Researcher: The target is a DUF4115 domain-containing protein from Chromobacteriaceae: MADAASGHIQLNAQQAAWISVIDATGKKLQYGTLEAGSSKELTGTPPFQLKIGNAAQVQLSFNGQPVALTDKIRGTTAKIELK

The starting antibody Fv is: VH: EVQLQESGPSLVKPSQTLSLTCSVTGDSITSALWSWIRKFPGNKLEYMGYIIGDGNTYYHPSLKSRISITRDTSKNQYYLQLNSVTTEDTATYYCARGDFEYWGQGTSVTVSS VL: DIVLTQSPATLSVTPGDSVSLSCRASQSVQLWLHWYQQKSHESPRLLIKYANERISGIPSRFSGSGSGTDFTLSINSVETEDFGMYFCQQVWTLPYTFGGGTKLEIK

Computed backbone of the complex, before any changes:
């Protein structure tokens, strides 16, 4: 039960990308620019609300599994909920 | 259901420009990423690049000096232009949605004098 | 660019045989690898996304495994409709790249 209350997010930015990740408790796990070539791992309470700028250049994994962003792009930004 | 269809000439002379159209139905081209891929004789596949709905593009580095990908959102179409073609550009050209679940049927292009 | 090496180049089998097709990446692509089937005069058909996620409508005899640099497409009890070319593709790093393919043919 404790493991079901936790989620793990991996972000890889091939180019610089502004990213917001907010968990169910309202905590801002990421809020700002990831630099080109960088990655970040985040842990928090699902569901998560993500806004991903430059989304064609960002790769997202949730609980170790890739999540496609390519069909969620509006302009250059993708919005996605992970639960 | 999402459908993609390539159209354009099947024969282009060396040094000319290859121009292809991808017509998309069942989805708005502004809501996803859209790709061009080609398959050479001998079964070699090459990812050529993409366009997203606001016009931002990516091009394969080996093609960057001669490739252009554009779109017309009012027609729900996106385009490939490849300048200064040679016989090495002879291939089947595919358009595909960025998740690669939907492909056009492909159009065969021969570059020959 | 990430090079994907598929082996064997050709695999000759009888319907009912079970087979494994290999894709090896020149550097890690984690799980960002897709498998395709392509029959003569058709477009590629996505079978498996992200190493192990079977696409809706793909028969359960197809499965994918592996991570990092070594990947396998398995076909349990090959059917006559399965003969054709199989390609892997990495979608980890642009430019995305494809393997050279494995031809699955009837013995």

Modeller: All structures and binding effects here are computed predictions, not experimental findings.

Researcher: Numbering each chain sequentially, with H: for heavy, L: for light and target residues unprefixed, what does H:p.Tyr50Thr/L:p.Trp92Ser do?

Modeller: H:Tyr50 rests on Ala56 and hydrogen-bonds to Gln57. L:Trp92 lies against Asn12 and Gln59, with backbone hydrogen bonds to Gln14 and Gln59. Predicted binding is greatly reduced. No reliable pose emerges, probably because small side chains cannot replace two broad rings.

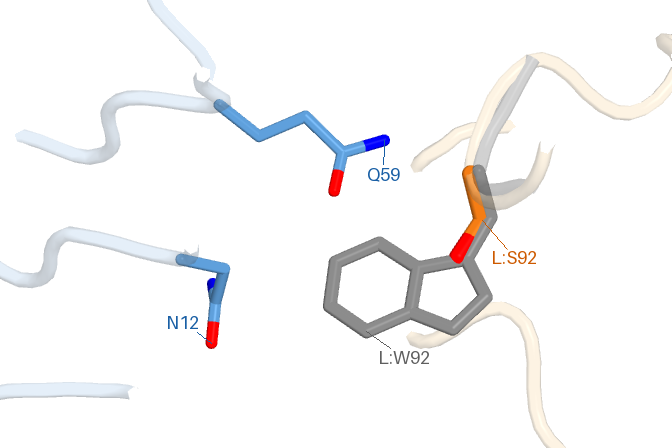
L:p.Trp92Ser, overlaid on the earlier pose near Asn12 and Gln59, with the old side chain gray, the new orange and target residues blue. The close-ups each come from a single predicted structure, whose polar contacts are dashed; a bond that most other predictions lack is treated as absent in the text.

Researcher: What about H:p.Leu33Ala/H:p.Asp99His?

Modeller: H:Leu33 contacts Ala56 and the helical Thr70, sharing a backbone hydrogen bond with the latter. H:Asp99 sits near the like-charged Asp71. The pair ranks far lower. H:His99 meets Ala68 and hydrogen-bonds to Asp71, but H:Ala33 loses Ala56. Lost hydrophobic bulk may outweigh the charge relief, though neither swap is isolated.

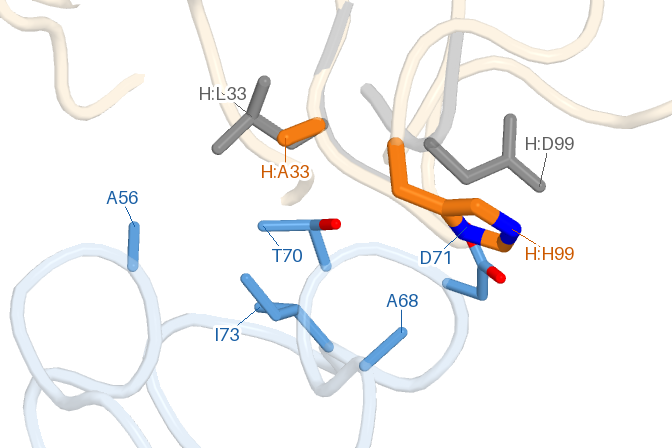
H:p.Leu33Ala/H:p.Asp99His with Ala56, Thr70 and Asp71.

Researcher: And L:p.Leu31Phe alone?

Modeller: L:Leu31, in CDR-L1, leans on Pro66 in a target loop. The calculation strongly disfavors this swap. The complex cannot be placed with confidence, which may mean a rigid ring fits poorly where leucine sits.

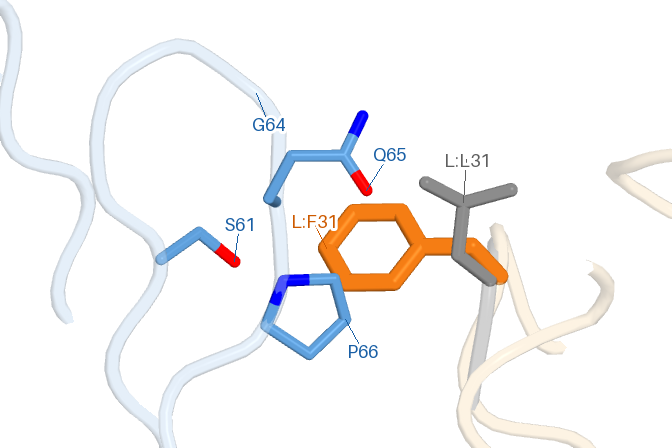
L:p.Leu31Phe, overlaid on the earlier pose near Gln65 and Pro66.

Researcher: How does H:p.Ile52Leu/H:p.Tyr58Trp fare in CDR-H2?

Modeller: H:Ile52 touches Thr76, while H:Tyr58 has no consistent contact. The variant is superior by the score and becomes the template, the design that further swaps build on. H:Leu52 reaches Ala56 and Ile73 as well as Thr76, H:Trp58 grazes Gln57, and H:Asn56 now meets Thr76. Broader nonpolar coverage may help, but either swap could be responsible.

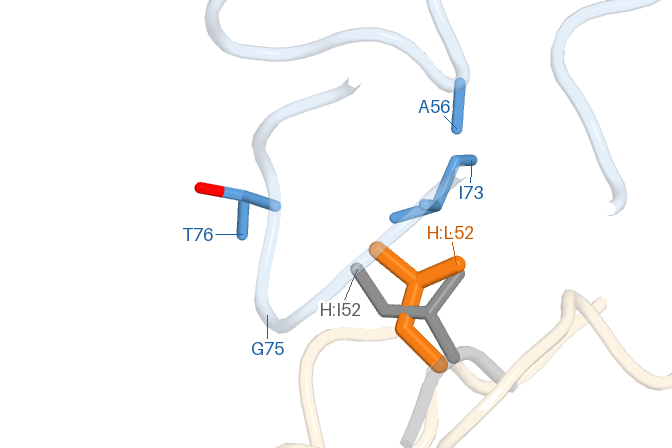
H:p.Ile52Leu with Ala56, Ile73 and Thr76.

Researcher: What happens with H:p.Asp54Glu/L:p.Leu94Val?

Modeller: H:Asp54 lies against Gly75, and the backbone of L:Leu94 hydrogen-bonds to Gln14. Predicted binding is essentially unchanged, so the template stays. Both contacts persist, as expected when one acid replaces another and a bond uses the main chain.

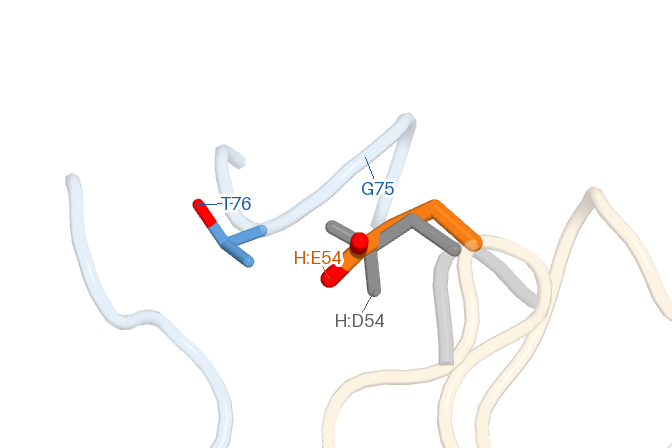
H:p.Asp54Glu beside Gly75 and Thr76.

Researcher: Suppose the round is H:p.Leu52Ile/H:p.Asn56Glu?

Modeller: H:Leu52 spans Ala56, Ile73 and Thr76, and H:Asn56 also touches Thr76. This ranks about level and is not kept. Both new residues contact only Thr76. Leucine's extra reach may therefore matter less than it seems, unless the glutamate compensates.

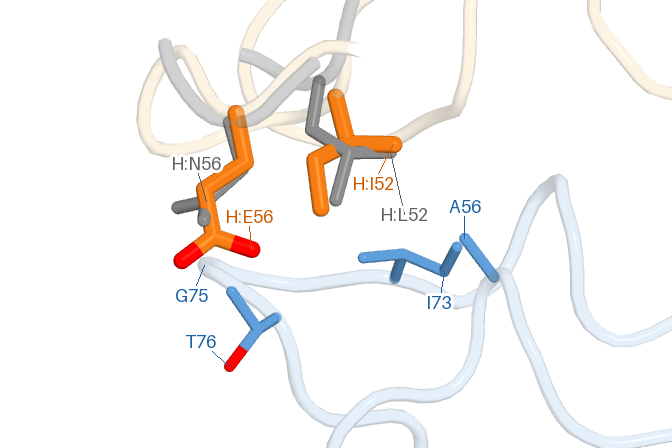
H:p.Leu52Ile/H:p.Asn56Glu with Ala56, Ile73 and Thr76.

Researcher: What of H:p.Thr30Pro/H:p.Gly98Lys?

Modeller: H:Thr30 brushes Ile73 and Arg74, and H:Gly98 is in faint contact with Thr70. The result is far inferior by the score, with no dependable binding arrangement. Proline could distort CDR-H1, or lysine could crowd a spot in CDR-H3 that had no side chain.

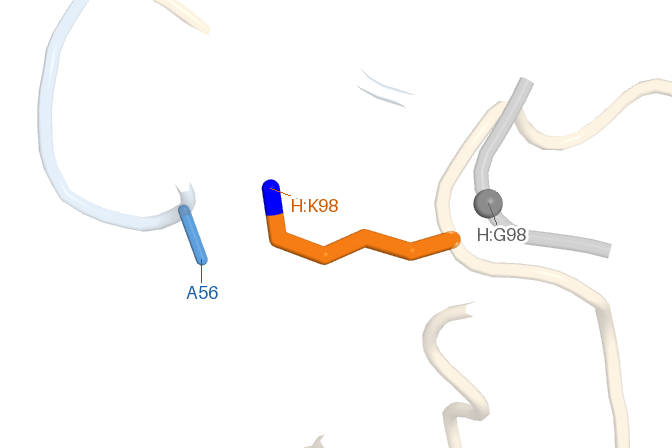
H:p.Gly98Lys near Ala56.

Researcher: And H:p.Tyr50Thr/L:p.Leu94Phe?

Modeller: The original residues engage Ala56 and Gln57 from the heavy chain and Gln14 from the light. Predicted binding is sharply reduced, and the pose is uncertain. Both rounds with H:Thr50 end this way, casting suspicion on the missing ring, although each includes another swap.

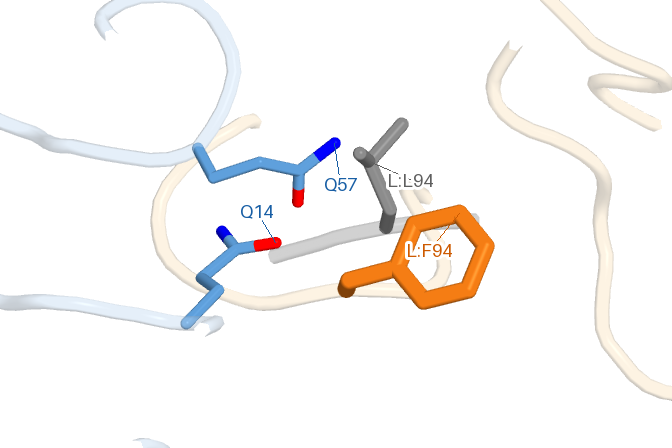
L:p.Leu94Phe near Gln14 and Gln57.

Researcher: What does L:p.Thr93Leu do?

Modeller: L:Thr93, in CDR-L3, hydrogen-bonds to Gln14. The calculation favors the swap, and it joins the template. Leucine trades that bond for packing against Gln14. Covering glutamine's methylene groups plausibly gains more than a hydrogen bond for which water competes.

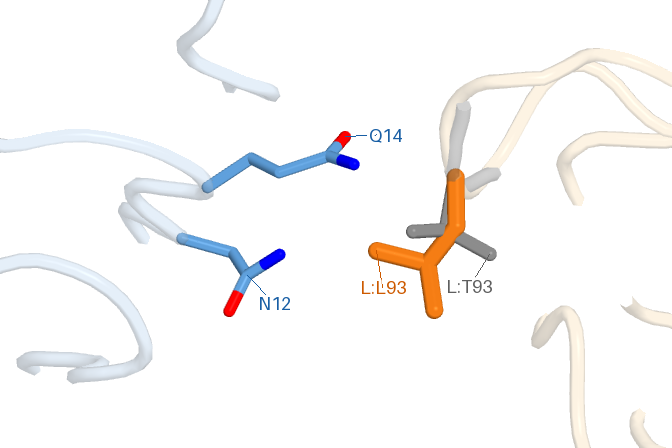
L:p.Thr93Leu with Asn12 and Gln14.

Researcher: How about H:p.Ser31Gly/H:p.Gly98Asp?

Modeller: H:Ser31 skims the stretch from Thr70 to Arg74, and H:Gly98 just reaches Thr70. The variant ranks much lower. H:Gly31 only grazes Ile73 and H:Asp98 only Thr70, though H:Leu33 gains Ile73 and L:Trp92 a backbone bond to Gln14. The contacts explain little, but both rounds replacing H:Gly98 fare badly, so space there may be tight.

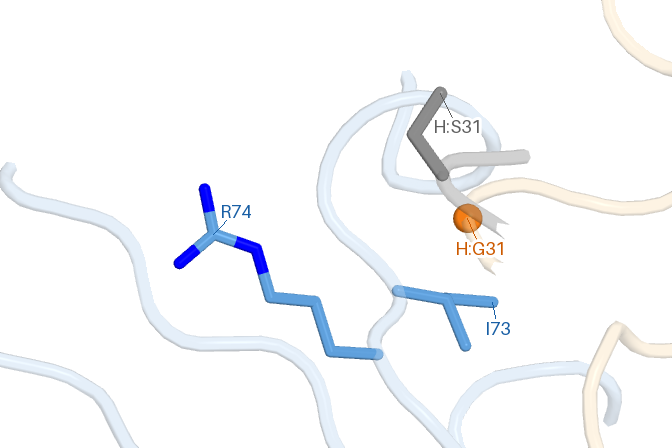
H:p.Ser31Gly near Ile73 and Arg74.

Researcher: What about H:p.Tyr50Phe by itself?

Modeller: The tyrosine covers Ala56 and hydrogen-bonds to Gln57. The calculation shows no real preference, and the template stands. Phenylalanine keeps Ala56 but drops the bond. H:Leu33 also loses Ala56 and its backbone bond to Thr70, and L:Val91 its backbone bond to Gln59. The ring apparently matters more than the hydroxyl.

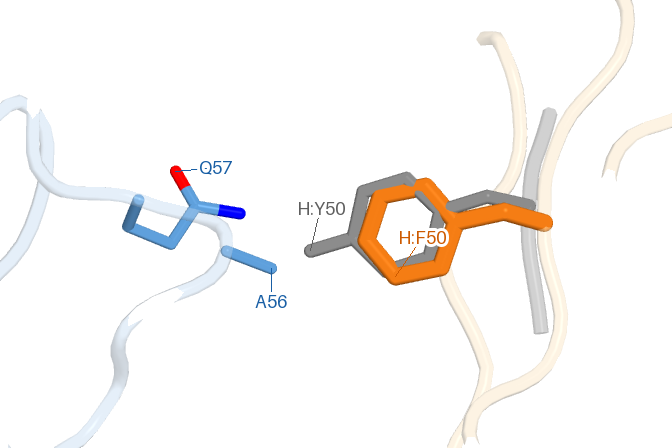
H:p.Tyr50Phe with Ala56 and Gln57.

Researcher: And H:p.Ser31Glu/H:p.Ala32Gly in CDR-H1?

Modeller: H:Ser31 lightly touches Thr70 through Arg74, and H:Ala32 brushes Thr70, Asp71 and Ile73. Predicted binding is improved, making this the template. H:Glu31 lies along Arg74 and forms a salt bridge, while H:Gly32 makes a backbone hydrogen bond with Ile73. Charge pairing and a more pliable loop may both contribute, despite the same H:Leu33 and L:Val91 losses as in the previous round.

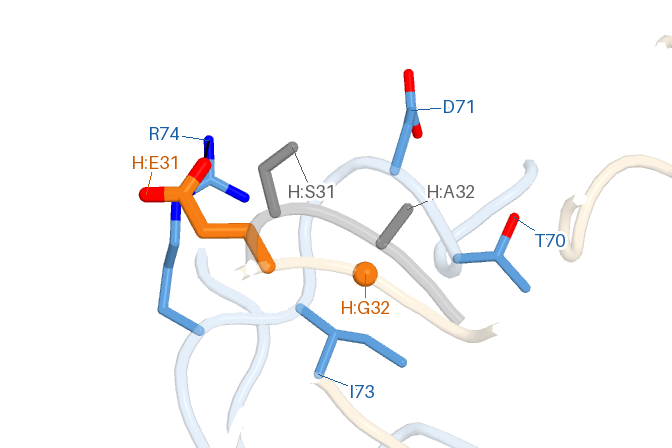
H:p.Ser31Glu/H:p.Ala32Gly with Asp71, Ile73 and Arg74.

Researcher: Where does H:p.Leu52Asn/L:p.Val91Ala land?

Modeller: H:Leu52 now sits against Ile73 and Thr76, and L:Val91 has no stable contact. The pair is heavily disfavored by the calculation. H:Asn52 merely skims Gly75 and Thr76, and L:Ala91 grazes Gln59, although H:Leu33 picks up Ala56 and Ile73. A polar amide probably suits this nonpolar patch poorly, but shrinking L:Val91 could also cost support within the antibody.

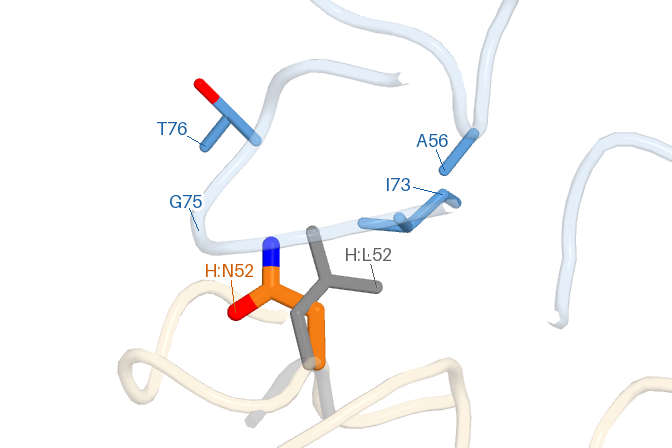
H:p.Leu52Asn with Ile73, Gly75 and Thr76.

Researcher: What comes of H:p.Asp54Met/H:p.Asn56Tyr?

Modeller: H:Asp54 contacts Gly75, and H:Asn56 contacts Thr76. The ranking hardly moves, so neither swap is kept. H:Met54 covers both target residues, while H:Tyr56 makes no lasting contact. This part of CDR-H2 seems tolerant, with no evident need for the negative charge.

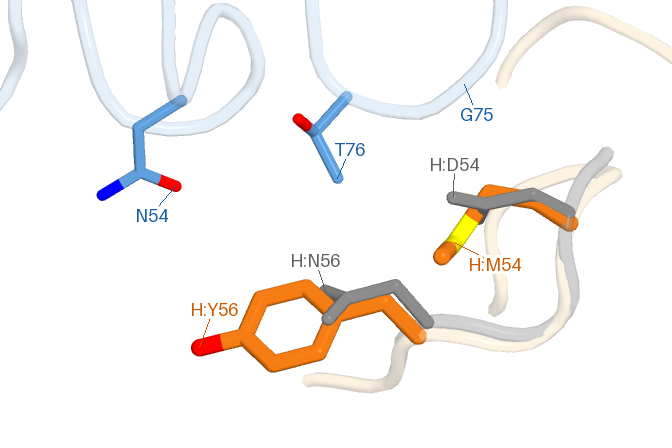
H:p.Asp54Met/H:p.Asn56Tyr with the target's Asn54, Gly75 and Thr76.

Researcher: And H:p.Asn56Thr/L:p.Val91Leu?

Modeller: H:Asn56 rests on Thr76, while L:Val91 has no regular target partner. The variant is comparable by the score, leaving the template in place. H:Thr56 retains Thr76 and L:Leu91 only brushes Gln59, so the interface appears little altered.

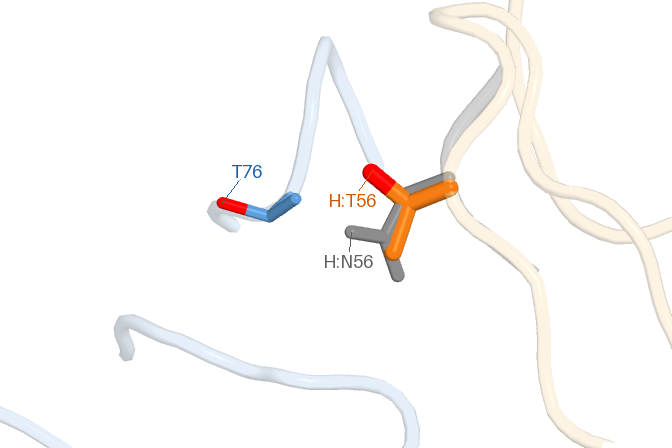
H:p.Asn56Thr beside Thr76.

Researcher: What does L:p.Trp32Phe/L:p.Tyr50Gly do?

Modeller: L:Trp32 bridges the strand residues Gln59 and Leu60 and the loop's Pro66. L:Tyr50 covers Pro66 and Ala68. This ranks lower and is set aside. L:Phe32 loses Leu60, and L:Gly50 hardly reaches Pro66. Aromatic faces pack well against proline, so reduced coverage is a likely cause, though the two effects cannot be separated.

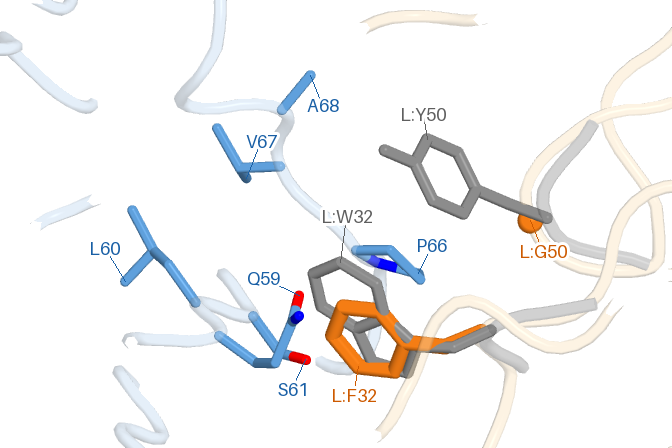
L:p.Trp32Phe/L:p.Tyr50Gly with Gln59, Leu60, Pro66 and Ala68.

Researcher: Which design is best overall?

Modeller: The one carrying H:p.Ser31Glu/H:p.Ala32Gly/H:p.Ile52Leu/H:p.Tyr58Trp/L:p.Thr93Leu. It ranks far higher than the start and has a confidently predicted interface: VH: EVQLQESGPSLVKPSQTLSLTCSVTGDSITEGLWSWIRKFPGNKLEYMGYILGDGNTWYHPSLKSRISITRDTSKNQYYLQLNSVTTEDTATYYCARGDFEYWGQGTSVTVSS VL: DIVLTQSPATLSVTPGDSVSLSCRASQSVQLWLHWYQQKSHESPRLLIKYANERISGIPSRFSGSGSGTDFTLSINSVETEDFGMYFCQQVWLLPYTFGGGTKLEIK

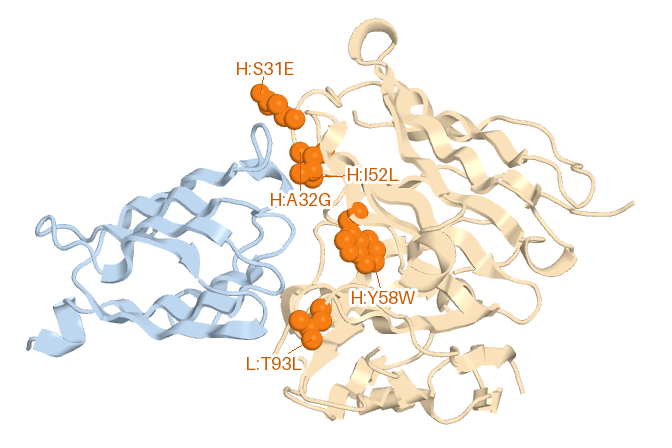
The whole final complex, with the target pale blue, the binder pale orange and side chains that differ from the start as orange spheres.

Researcher: So what does this target want from a binder?

Modeller: On the heavy chain, the predictions favor acidic H:Glu31 facing Arg74, together with H:Gly32 bonding to the Ile73 backbone. They also favor H:Leu33 at Thr70, tyrosine or phenylalanine at H:50 over Ala56, and leucine or isoleucine at H:52 by Thr76, accompanied by H:Trp58. H:54 and H:56 accept varied side chains.

On the light chain, they favor L:Leu31, L:Trp32 and L:Tyr50 around Pro66, L:Trp92 across Asn12 and Gln59, and L:Leu93 against Gln14.

They argue against phenylalanine at L:31. More tentatively, since the evidence comes from paired swaps, they also argue against shrinking the interface aromatics or H:Leu33, making H:52 polar, and replacing H:Gly98 with a charged residue.